User: The target is a serine-tRNA ligase sequence from a Dehalococcoidia bacterium: MSFLDQIQRTASEVLRGGKRQTKRAQLEVQNRQVERKINKEYARIGRTLYPLLAGGEISTNNIEVEAAVKAVTELQADMERRQGEIDQVLRSDDDAPGESKLTGAAPEAEKQTES

The starting design is a 74-residue minibinder: QSSARRRARRRQLRDIRILKDFIRPNLARRAAAGADGSGTSPTDRILAQLLRRLRRLEREIERVEREERRLARS

This is the structural model for those sequences.
């Protein structure tokens, strides 16, 4: 009676502990998925609000938001300046005779078969 | 599952509330300014959508917090 009952009781307690640990693991996975969703939503919010804030459609008293808007605007200006320098280098190579500046120079009709 | 994740979620809830408190007054100001004008602008629709998404996100975080507390007590 007592020895076999103790073994069966111990086995039942181990199985119940395993089910609780499995449930905890499942909840942890769900929580990490929610955390990833939250971060994706923050990025989406930033992409959506930045043009409205920078364009003056909405305003804020939050100085950290204002600083972030200014920082993004400055970084974009830096990228535009750098792109302009790249474009100048490329145009200098292409502008040797100067005739290639017809924007209609994109008559890709003759290039249809190369791919 | 650590206390770091709980702290991060509390910060996220605070940030969501700050965003709602930023968006709602802007919508109210625009509605007041446009009351003599016309209907909803694209900007107003965008702000309303963001409020709905923020509300959904807040509920999801609060659900996670409740489930974690329930698990910790069991």
């Amino acid at each position: 009676m007592s020895f076999l009952d103790q073994i069966q009781r111990t086995a039942s307690e181990v199985l119940r502990g395993g089910k609780r640990q499995t449930k905890r693991a499942q909840l942890e996975v769900q929580n990490r998925q929610v955390e990833r969703k939250i971060n994706k939503e923050y990025a989406r919010i930033g992409r959506t609000l930045y043009p409205l804030l920078a364009g003056g459609e909405i305003s804020t008293n939050n100085i950290e938001v204002e600083a972030a808007v200014k920082a993004v605007t400055e970084l974009q200006a830096d990228m535009e300046r750098r792109q302009g320098e790249i474009d100048q280098v490329l145009r200098s190579d292409d502008d040797a005779p100067g005739e290639s500046k017809l924007t209609g120079a994109a008559p890709e009709a003759e290039k249809q078969t190369e791919s | 599952q650590s206390s770091a994740r709980r702290r991060a979620r509390r910060r996220q809830l605070r940030d969501i509330r700050i965003l709602k408190d930023f968006i709602r007054p802007n919508l109210a100001r625009r509605a007041a300014a446009g009351a003599d004008g016309s209907g909803t602008s694209p900007t107003d629709r965008i702000l309303a959508q963001l409020l709905r998404r923020l509300r959904r996100l807040e509920r999801e975080i609060e659900r996670v917090e409740r489930e974690e507390r329930r698990l910790a007590r069991s």

Where do they meet?

Expert: The binder's two helices lie along a helical stretch of the target, roughly R24 to L53, and the loop around target I58. Hydrophobic target residues such as I38, I45 and L49 sit among charged ones. All structures and binding outcomes here are computed predictions, not measurements. Each mutant is compared with the template, the best design so far, and substitutions are always in the binder.

User: Does the Q12M mutant still hold onto the target as well as before?

Expert: Yes, about as well, the prediction says. Q12, on the first helix, packs against target I38 and Y42. Methionine keeps only I38, so the amide seems dispensable here. The template stays.

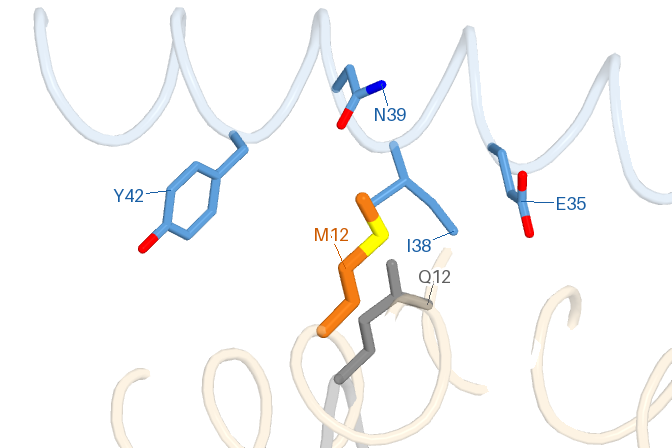
Q12M near target E35, I38, N39 and Y42, with the old side chain in gray, the new in orange and target residues in blue. Here and below, any dashes link polar atoms that lie close in one sampled model; some don't hold up in repeat predictions, and the text doesn't count them.

User: How would T43H with L47D change the binder's engagement with the target?

Expert: Predicted engagement weakens, and the mutant cannot be placed reliably. On the second helix, T43 touches target L52 and hydrogen-bonds to target E57, while L47 rests on target I58. Burying aspartate against isoleucine is plausibly costly, though histidine could share the blame.

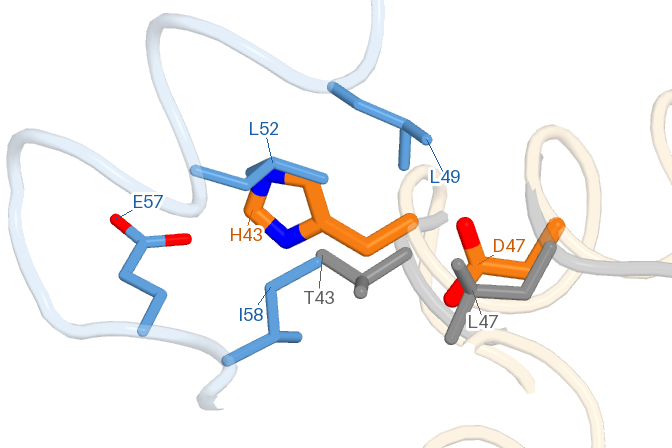
T43H and L47D near target L49, L52, E57 and I58.

User: With L50F and R53Q, is binding tightened or loosened?

Expert: Loosened, by the look of the prediction, with no dependable pose. In the template's second helix, L50 nestles among target I45, T48 and L49, and R53 forms a salt bridge with target E41. The ring may crowd that patch and glutamine gives up the charge pairing, but their effects cannot be separated.

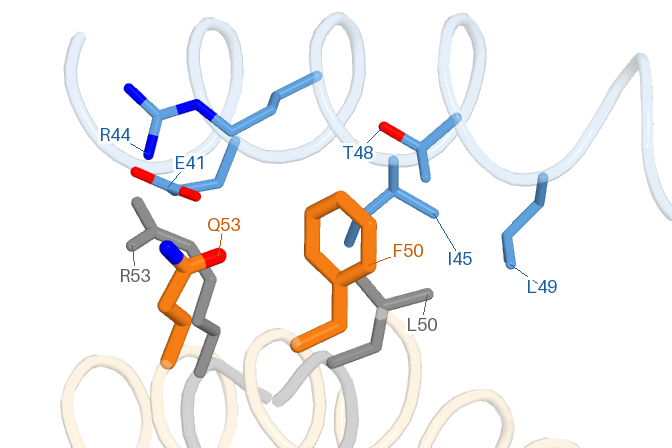
L50F and R53Q near target E41, R44, I45, T48 and L49.

User: So if I introduce R5H and I61W, does binding go down?

Expert: No, it is predicted to hold steady. R5, early in the first helix, lies against target E35 and near the like-charged target R32; histidine only grazes them. On the second helix, W61 extends isoleucine's contact with target I38 to N31 and V34. Meanwhile binder L19 loses target I45 and binder V64 loses target N31, so gains and losses may cancel.

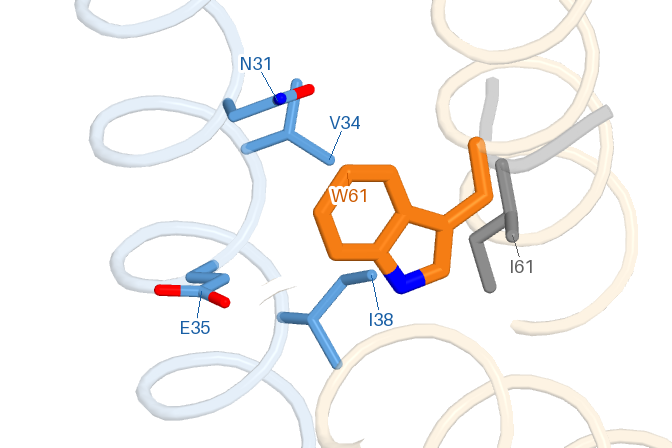
I61W near target N31, V34, E35 and I38.

User: Good or bad for binding: R5Y?

Expert: Good, as predicted, and it becomes the template. Tyrosine leaves target R32 and E35 and just brushes E28 and N31. Binder R9 gains a hydrogen bond to target N31 and binder L71 reaches target K23, while binder Q12 loses target Y42. Removing a positive charge near target R32 may help, but these contacts don't settle the cause.

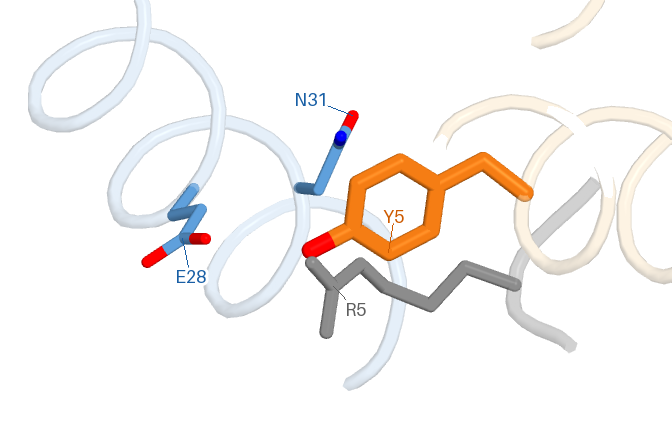
R5Y near target E28 and N31, with the old binder laid onto the new pose.

User: Does the mutant with Q12K and T43I hold on as well as the template?

Expert: No, it is expected to hold on less well, and its placement is uncertain. Lysine brings a charge to where Q12 meets the hydrophobic target I38, and isoleucine cannot make T43's hydrogen bond to target E57. Either might matter.

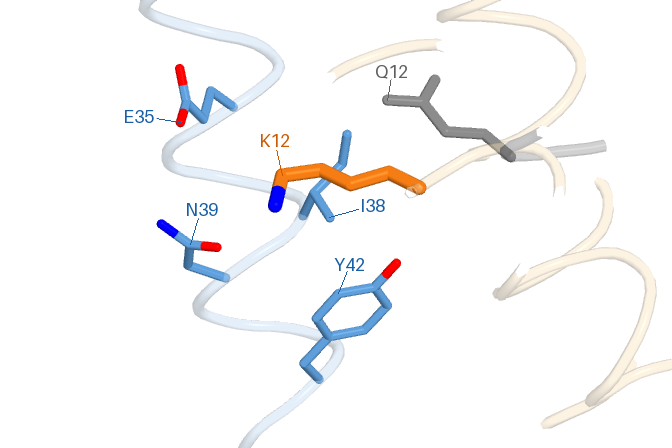
Q12K near target E35, I38, N39 and Y42.

User: How would S2H with F22V change engagement?

Expert: It strengthens predicted engagement greatly, and both enter the template. Position 2, in the opening loop, makes no lasting contact either way. F22, on the first helix, lies against target L49, L53, I58 and T60, whereas valine meets T60 and V65. Binder R14 gains a salt bridge to target E64, and binder L71 leaves target K23 and R24. A smaller side chain may let the helix settle differently, though neither substitution is tested alone.

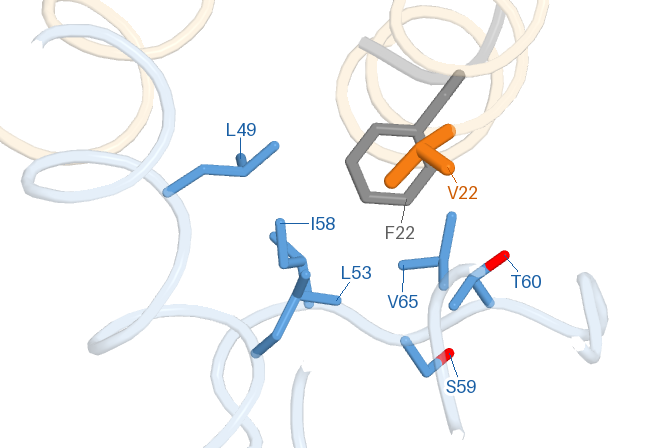
F22V near target L49, L53, I58, S59, T60 and V65.

User: With Q12N and T43I, is binding tightened or loosened?

Expert: Seemingly neither, in the model, so the template stays. N12 keeps target I38 and a backbone hydrogen bond with Y42, but drops the bond Q12 now makes to target E35. I43 packs against target L52 and E57 without hydrogen bonding. This tolerance of T43I points toward lysine as the earlier problem, although the template has since changed.

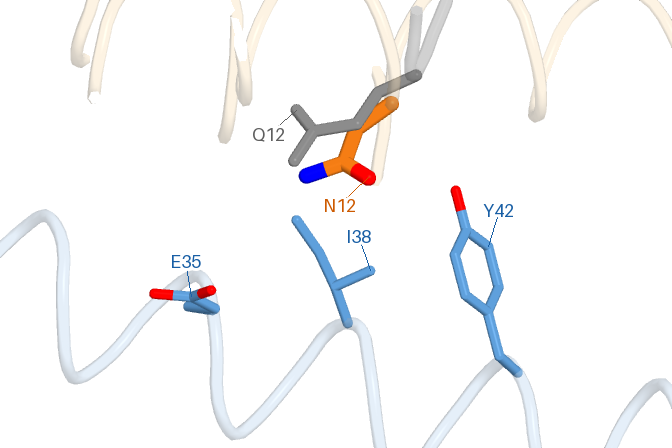
Q12N near target E35, I38 and Y42.

User: If I introduce A35V and Q49E, does binding go down?

Expert: No, computed binding holds steady. Position 35 is in the binder's connecting loop and 49 on its second helix, and neither touches the target consistently, before or after. Binder R30 loses its hydrogen bond to the backbone of target E57, at no evident cost.

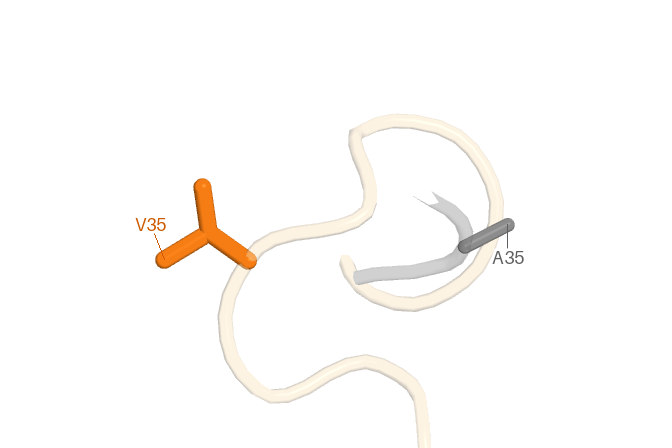
A35V, with the old binder laid onto the new pose and no target residue close enough to draw.

User: Good or bad for binding: Y5R with E67I?

Expert: Neither, according to the prediction. Position 5 trades target N31 for a salt bridge with E35, and again sits near target R32. On the second helix, E67 only skims target Q30, while isoleucine packs onto L27 and N31. Binder Q12 loses target E35 and I38. The new packing may offset losses, and neither substitution is kept.

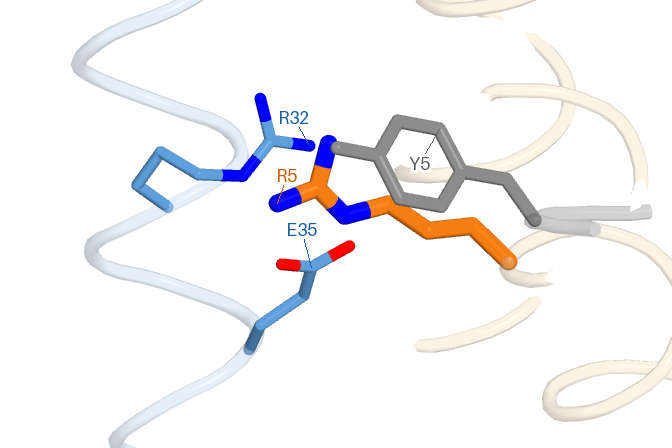
Y5R near target R32 and E35, with the old binder laid onto the new pose.

User: Does the mutant with Q12Y and V64R still hold on as well?

Expert: Yes, just as well in the model. Y12 keeps glutamine's hydrogen bonds and adds packing on target E35 and Y42. R64, on the second helix, retains valine's contact with target V34 and hydrogen-bonds to target Q30 and N31. Binder R9 loses its salt bridge to target E35, however, and the added contacts bring no net gain.

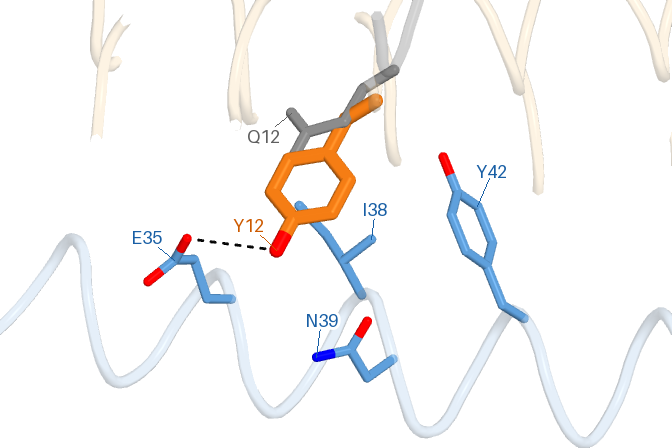
Q12Y near target E35, I38, N39 and Y42.

User: How would D15E with L47D change engagement?

Expert: It weakens predicted engagement sharply, leaving no trustworthy pose. D15, on the first helix, only brushes target Y42, and glutamate keeps its charge. The likelier culprit is aspartate replacing the leucine on target I58, since L47D appears in both this setback and an earlier one, though never alone.

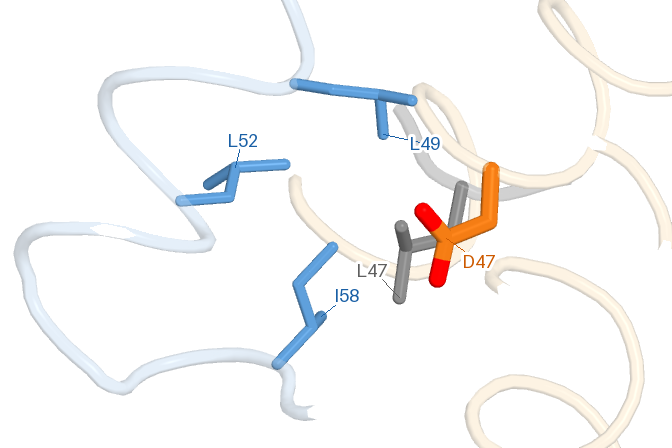
L47D near target L49, L52 and I58.

User: With L54W, is binding tightened or loosened?

Expert: Much loosened, going by the prediction. L54, midway along the second helix, packs against target I45, but tryptophan finds no stable contact. The first helix makes new ones, including binder L19 with target I45, without compensating. The ring is probably too bulky for leucine's space.

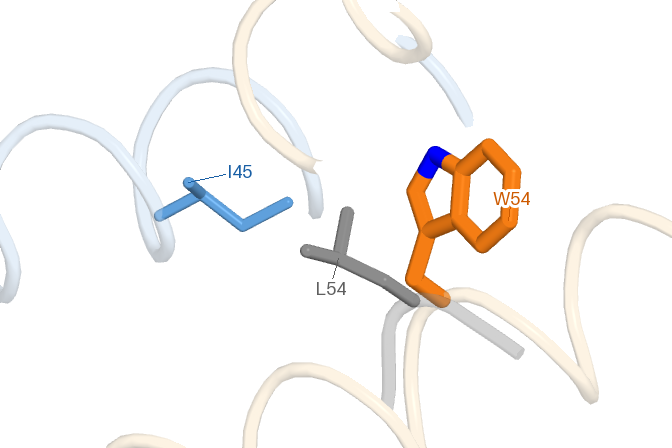
L54W near target I45.

User: So if I introduce Y5R and R9Y, does binding go down?

Expert: No, it is expected to stay level. On the first helix, R5 takes over R9's salt bridge to target E35, while Y9 packs against and hydrogen-bonds to that same glutamate. R5 is near target R32 again, so that repulsion seems tolerable in this setting. The template keeps Y5 and R9.

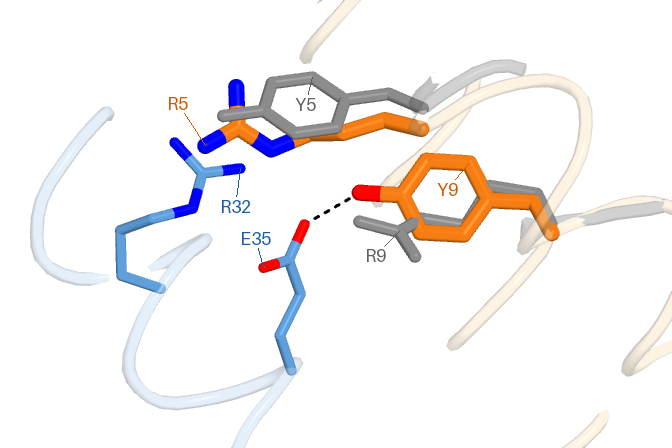
Y5R and R9Y near target R32 and E35, with the old binder laid onto the new pose.

User: Good or bad for binding: I16V with L54V?

Expert: Neither, as modelled. Position 16, on the first helix, grazes target Y42 with either residue. V54 hardly reaches target I45, but binder L19 now packs on target I45 and Y42, perhaps making up the difference. Position 54 seems to tolerate shrinking better than growing.

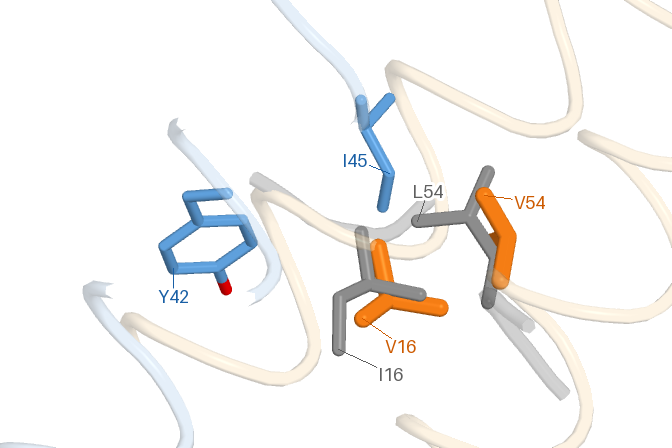
L54V and I16V near target Y42 and I45.

User: Does the L47H mutant hold on as well as before?

Expert: No, it is predicted to hold on far less well, with no reliable placement. This substitution isolates the leucine that covers target I58. Together with the aspartate mutants, it suggests that this spot needs a nonpolar side chain.

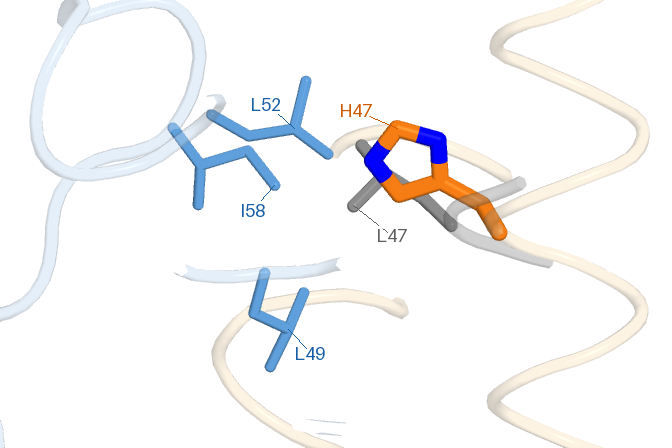
L47H near target L49, L52 and I58.

User: How would T43V change engagement?

Expert: It leaves predicted engagement about unchanged. Valine has threonine's shape without the hydroxyl, so it keeps target L52 and gives up the hydrogen bond to target E57. That bond appears optional, and the template stays.

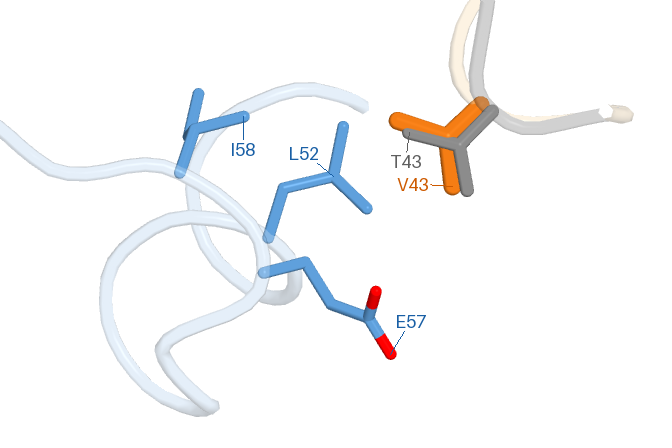
T43V near target L52, E57 and I58.

User: With I61T and V64L, is binding tightened or loosened?

Expert: Tightened, by the look of the model, and both are carried forward. T61 largely withdraws from target I38, while L64 reaches beyond target V34 to N31, E35 and I38. Binder Y5 moves from target N31 to hydrogen-bond with R32, and binder Q12 leaves target E35 and I38. Leucine may fill the room threonine frees, but the credit belongs to the pair.

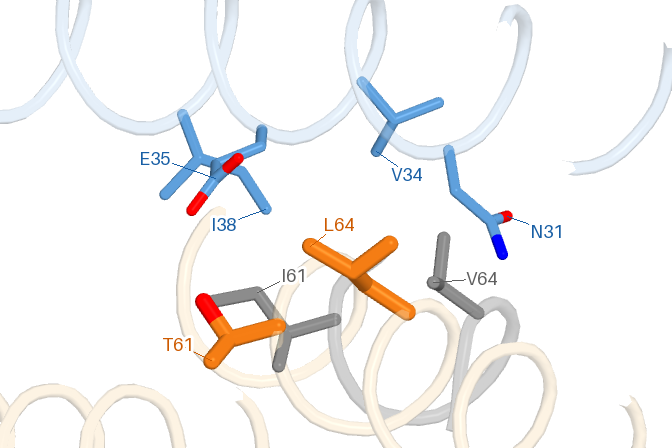
V64L and I61T near target N31, V34, E35 and I38.

User: Which design comes out best overall?

Expert: That mutant, carrying S2H, R5Y, F22V, I61T and V64L. It is predicted to bind far better than the start, with a confidently modelled interface: QHSAYRRARRRQLRDIRILKDVIRPNLARRAAAGADGSGTSPTDRILAQLLRRLRRLERETERLEREERRLARS

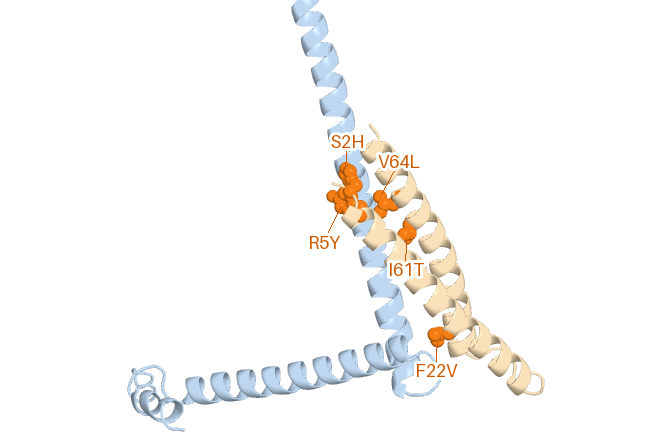
The final complex, with the target in pale blue, the binder in pale orange and side chains that differ from the start as orange spheres.

User: What does this target want from a binder?

Expert: The predictions favor a row of aliphatic side chains on the second helix: binder L47 on target I58, L50 on I45, T48 and L49, L54 on I45, L57 on I38 and Y42, and L64 around V34 and I38. The evidence is clearest at 47 and 54; position 57 is never varied.

Salt bridges flank that row, joining binder R9, R14, R53 and E68 to target E35, E64, E41 and R32, respectively. The predictions also favor tyrosine at binder position 5, a small valine at 22 alongside H2, and threonine at 61 alongside L64. Binder position 12 accepts varied uncharged residues, and 43 accepts threonine, valine or, on the later template, isoleucine.

They argue against polar or charged residues at binder position 47 and a bulky ring at 54. Q12K, T43H, D15E, L50F and R53Q appear only in pairs predicted to weaken binding, so their individual effects remain uncertain. Extra contacts alone do not reliably improve predicted binding.